Interviewer: The target is the core-binding domain of the tyrosine recombinase XerD from Chlorobaculum tepidum: EPWRKTLETFLNYLTLERNFSGNTRASYLNDLGRYLAWLHECGVKPEEAAPGDIRKFIQELHEIGLEASSIARNISAIRSFHKFLL

The starting nanobody, numbered sequentially along its chain, is: QVQLVETGGGLVQPGGSLRLSCTASGFSIEFYYMNWVRQAPGKGLEWLSLIYGGGGQISYADSVKGRFTISRDNAKNTLYLQMNSLQPDDTAVYFCARAVLARRRDILRNIQHWGQGTQVTVSS

The predicted pose of the binder on its target:
């Protein structure tokens, strides 16, 4: 995956700088991996994702039946990831 | 390049068991909804099961619930289907398939990559 190295760099940053637990790292990996795979299938690079792309992804999560708490966790992970890319 | 290769099909007697494997290359299965789908002779595609993430998202079609078990080994990049209590109407070609999302209404339409399939025949 072209986005894999960037994701791993971000997760390593969180582990080392923010003392994230292994469980939190695994949760972010799963949530962000799904998001980045979806962006790639849409032909959108992570650094070029617009708020509209993120909104579309969140709507897709509702349509596959994720609970509200899981969707909130995805939103938090996506925001933290994009803040890291800046 | 994305590739999916199924193995483990064959001839089995009614009541028997088989375990199918699907080895993936060109991508990591942990980031995708991995699916099993079958096609019986002269029939359309029937979605059977999916798995995502650490295994917290697993679903089965009613026709196979309780008899089939989906699993995966992310380190080997391999998807499995354990099939128990097989009956003649389970005879089909079984496909491994990848999707980025798995909308319940349109699971098959979201599948973008398919394996070649493996034949399972349940007969006396």
């Amino acid at each position: 995956e072209p986005w894999r190295k960037t994701l791993e760099t971000f997760l390593n940053y969180l582990t080392l700088e923010r003392n994230f637990s292994g469980n939190t790292r695994a949760s972010y990996l799963n949530d962000l991996g799904r998001y980045l795979a979806w962006l790639h299938e849409c032909g959108v690079k992570p650094e070029e994702a617009a708020p509209g792309d993120i909104r579309k992804f969140i709507q897709e999560l509702h349509e596959i039946g994720l609970e509200a708490s899981s969707i909130a966790r995805n939103i938090s992970a996506i925001r933290s990831f994009h803040k890291f890319l800046l | 390049q994305v590739q999916l290769v199924e193995t483990g099909g064959g001839l089995v007697q009614p009541g028997g068991s088989l375990r199918l494997s699907c080895t993936a290359s060109g991508f990591s299965i942990e980031f995708y909804y991995m699916n099993w789908v079958r096609q019986a002779p002269g029939k359309g595609l029937e979605w059977l099961s999916l798995i995502y993430g650490g295994g917290g998202q697993i679903s089965y079609a009613d026709s196979v619930k309780g008899r089939f078990t989906i699993s995966r080994d992310n380190a080997k990049n391999t998807l499995y289907l354990q099939m128990n209590s097989l009956q003649p109407d389970d005879t089909a070609v079984y496909f491994c398939a990848r999707a980025v999302l798995a909308r319940r209404r349109d699971i098959l339409r979201n599948i973008q990559h398919w394996g070649q399939g493996t034949q399972v025949t349940v007969s006396s």

Where do they meet?

Designer: On a mostly helical surface. The binder's CDR1 covers the target's N-terminal end, Y33 and Y52 hold target R34, and CDR3 lies across target W38, E60 and I64. Every structure and binding effect here is computed, not measured.

Interviewer: How does E30->V + Y52->Q + R103->H fare?

Designer: Computed binding goes down, so the starting design stays. Binder position 30 loses its salt bridge to target R4, and H103 only hydrogen-bonds to target E60, where arginine paired charges. Q52 gives up the tyrosine's backbone hydrogen bonds and packing against target R34. Any of these could be responsible.

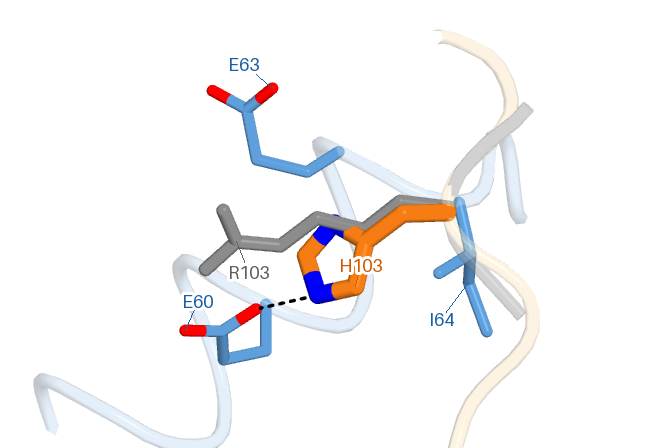
R103->H beside target E60, E63 and I64, with the old side chain gray, the new one orange and target residues blue. These views use one predicted model apiece and draw its polar contacts as dashes; the discussion ignores those that don't recur across predictions.

Interviewer: What about A102->P, in CDR3?

Designer: Computed binding goes up, making this the best design so far. Alanine only grazes target I64, whereas proline rests against it. The added nonpolar contact may help, as may a stiffer loop.

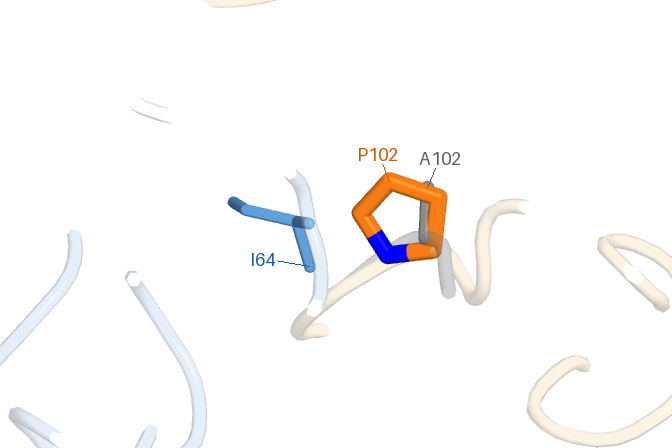
A102->P beside target I64.

Interviewer: And Q112->T, later in that loop?

Designer: Computed binding holds about level, and the change is dropped. Threonine sits more closely against target E41 than glutamine does, with no evident benefit.

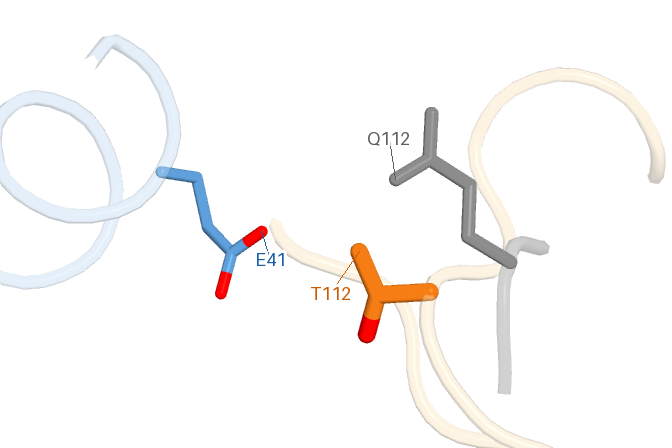
Q112->T beside target E41.

Interviewer: What comes of G54->S + L101->G + I107->P?

Designer: Computed binding goes down sharply, and no reliable bound arrangement emerges. Binder L101 normally nestles among target R34, W38, F57, E60 and I64, while G54 and I107 make little or no contact. Removing the leucine is the likeliest cause, though this round cannot isolate it.

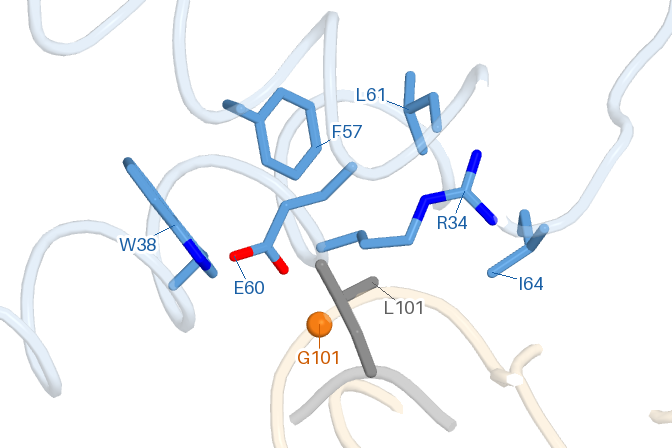
L101->G with target R34, W38, F57, E60, L61 and I64.

Interviewer: What does E30->A do in CDR1?

Designer: It leaves computed binding about the same and is not kept. The salt bridge to target R4 disappears, and alanine makes no lasting contact. That bridge seems dispensable, although contacts gained elsewhere may compensate.

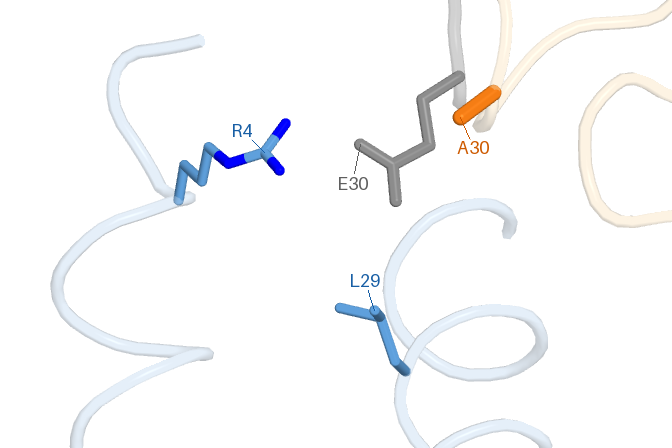
E30->A with target R4 and L29.

Interviewer: How about E30->Q + L101->F + R103->T?

Designer: Computed binding goes down. Q30 trades the bridge to target R4 for a hydrogen bond to N30. F101 keeps leucine's neighbours and adds target L61, but T103 loses salt bridges to target E60 and E63. The missing positive charge is a plausible cause, though the bulkier ring could also fit less well.

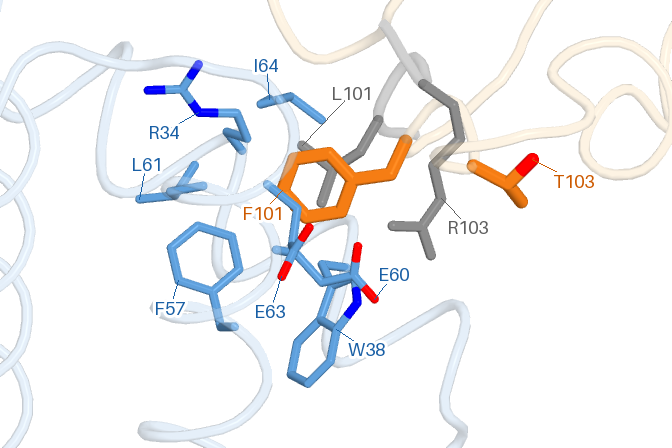
L101->F + R103->T with target R34, W38, F57, E60, L61, E63 and I64.

Interviewer: And E30->I?

Designer: Computed binding goes up slightly, so I30 joins P102 in the best design so far. Isoleucine lies against target N30 instead of pairing with R4. Since alanine removes the same charge without a gain, the new packing probably supplies the benefit. Valine, tried only in combination, hardly reaches N30.

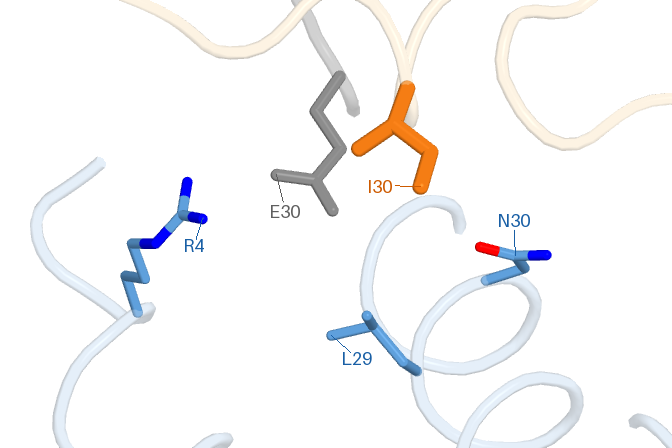
E30->I with target R4, L29 and N30.

Interviewer: What happens with Q57->E, in CDR2?

Designer: Computed binding probably goes down, and glutamine stays. Both side chains merely brush target R34, I64 and L66, so the new charge finds no firm partner here. The contacts offer no clear explanation beyond that.

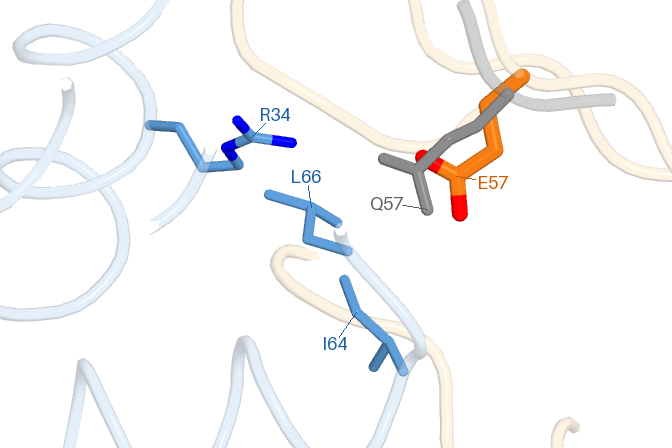
Q57->E with target R34, I64 and L66.

Interviewer: And G54->D, in the same loop?

Designer: Computed binding is essentially unchanged, so glycine stays. Glycine's backbone already hydrogen-bonds to target N30, and aspartate bonds to the same residue. It looks like an even exchange, despite added contacts from binder Y33 and Y52.

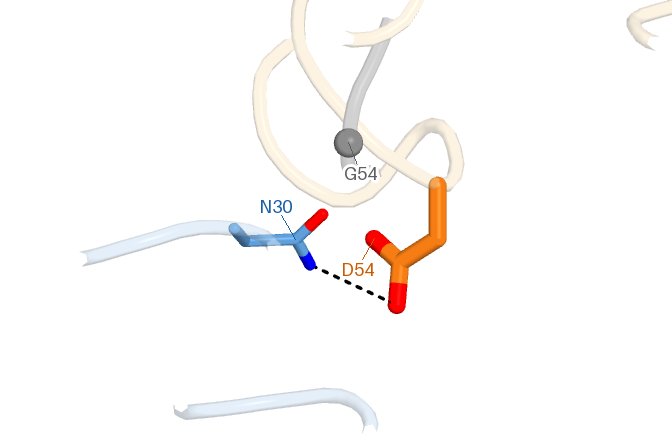
G54->D beside target N30, with the old binder laid onto the new pose.

Interviewer: What does G54->L give?

Designer: Here computed binding goes down. Leucine keeps the backbone bond to target N30 and leans on L29, but binder F31 loses its hold on target L29 and G33, and S28 its bond to target R4. The larger side chain may be displacing more useful contacts.

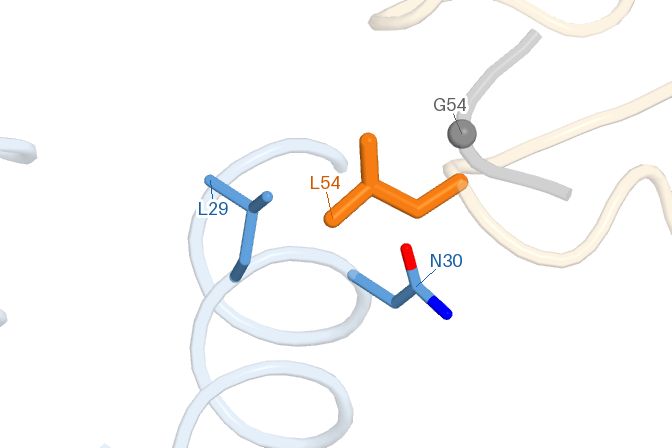
G54->L beside target L29 and N30, with the old binder laid onto the new pose.

Interviewer: How does S28->D do, in CDR1?

Designer: Computed binding barely moves, and serine is retained. The hydrogen bond to target R4 becomes a salt bridge, but aspartate also sits near the negative target E1. Attraction and repulsion may cancel.

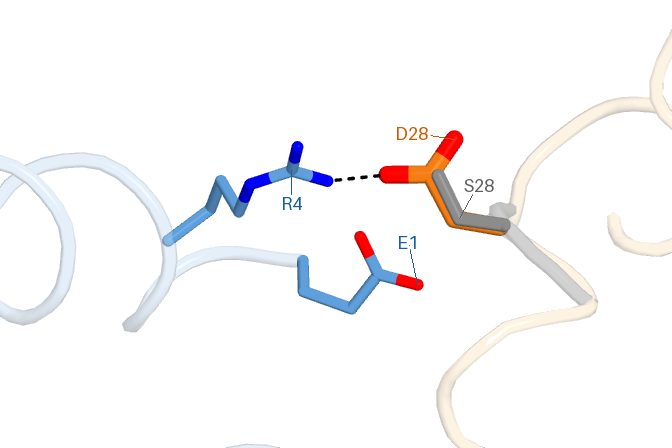
S28->D with target E1 and R4.

Interviewer: What about G54->D + Q57->E + R105->G?

Designer: Computed binding stays about where it is, so the set is not adopted. E57 now forms a salt bridge with target R34, while D54 only skims A26 and N30. Binder position 105 has no stable contact before or after, yet R103 loses its bridge to target E60. One charge pair may offset the other.

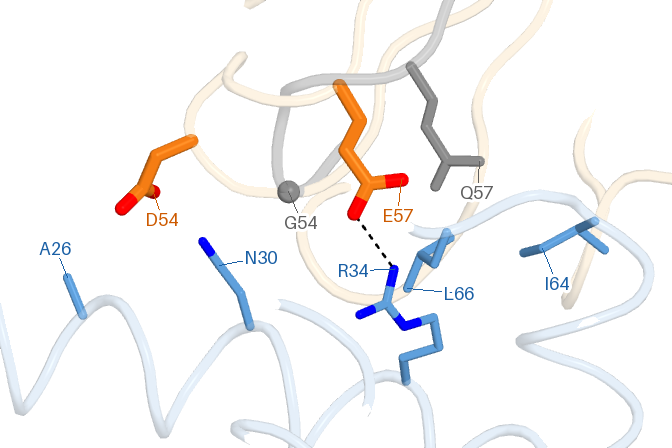
Q57->E + G54->D with target A26, N30, R34, I64 and L66.

Interviewer: And Y33->V + V100->I + R103->Y?

Designer: That sends computed binding down. V33 lacks the tyrosine's hydrogen bond to target R34, I100 keeps target W38 and E41 but leaves A37, and Y103 cannot form the salt bridge to target E60. The binder also shifts, and S28 and F31 lose contacts at the target's N-terminus. No single change can be blamed.

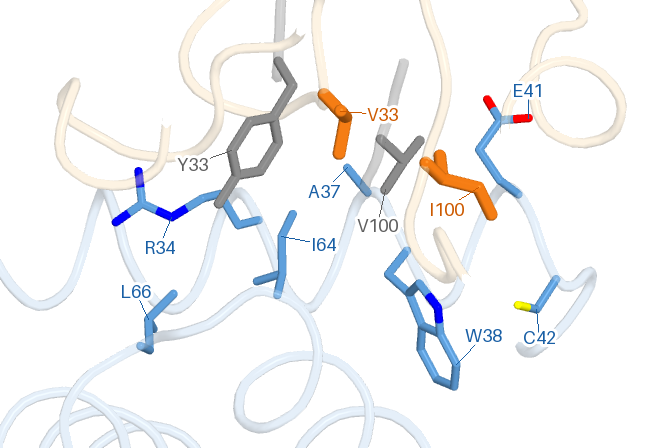
V100->I + Y33->V with target R34, A37, W38, E41, C42, I64 and L66.

Interviewer: What follows from F31->L + Y52->L + Q57->W?

Designer: Computed binding goes down a long way, with no dependable placement of the binder. Beforehand, F31 lies against target E1, W3, L29 and G33, and Y52 grips N30 and R34. Losing both rings may remove important anchors, though a bulky tryptophan at the lightly engaged position 57 could contribute.

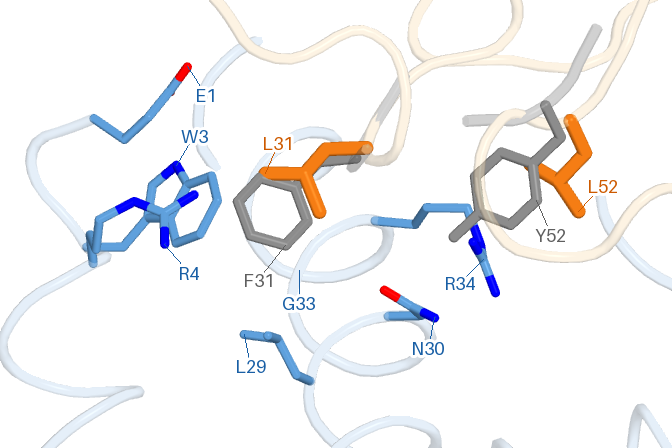
F31->L + Y52->L with target E1, W3, R4, L29, N30, G33 and R34.

Interviewer: How does G54->D + Q57->E + N110->S fare?

Designer: Computed binding goes up, and all three changes are kept. E57 pairs with target R34, and binder Y33 and Y52 add contacts around R34 and N30. Meanwhile position 54 gives up its backbone bond to target N30, and P102 its packing on I64. Position 110 has no lasting contact either way.

Neither acidic change helps alone, and the E57 bridge appears only alongside D54. Unlike the round with R105->G, this one preserves the bridge from R103 to target E60. That may explain the difference, but an indirect effect of S110 remains possible.

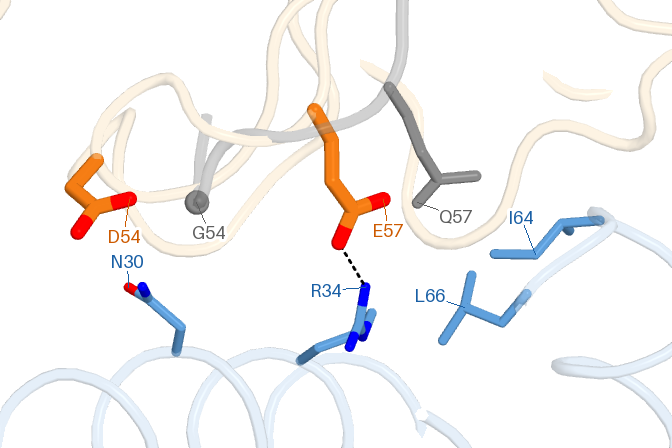
Q57->E + G54->D with target N30, R34, I64 and L66.

Interviewer: Which design is best overall?

Designer: The one carrying E30->I + G54->D + Q57->E + A102->P + N110->S, with a confidently predicted interface and computed binding far above the start: QVQLVETGGGLVQPGGSLRLSCTASGFSIIFYYMNWVRQAPGKGLEWLSLIYGDGGEISYADSVKGRFTISRDNAKNTLYLQMNSLQPDDTAVYFCARAVLPRRRDILRSIQHWGQGTQVTVSS

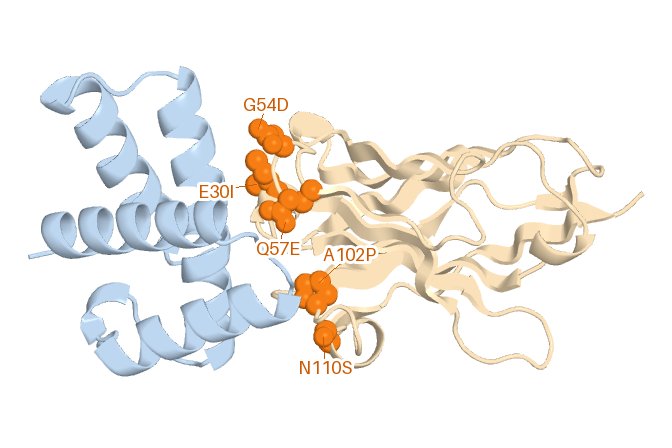
The final complex, with the target pale blue, the binder pale orange and side chains that differ from the start as orange spheres.

Interviewer: What does this target want from a binder?

Designer: The predictions favor surrounding target R34 with tyrosines at binder positions 33 and 52, which both pack and hydrogen-bond, plus glutamate at 57 in company with D54 and S110. They favor aromatic F31 near target W3, nonpolar V100 and L101 against target W38, and arginines at 103 and 105 facing target E60 and E63. Support for these comes from contacts and combined changes. Proline at 102 and, slightly, isoleucine at 30 each raise computed binding as single changes.

The predictions argue against leucine at 54, and against combinations that strip the aromatic rings, L101 or R103. An added salt bridge is not enough in itself, as with D28, which also meets a like charge.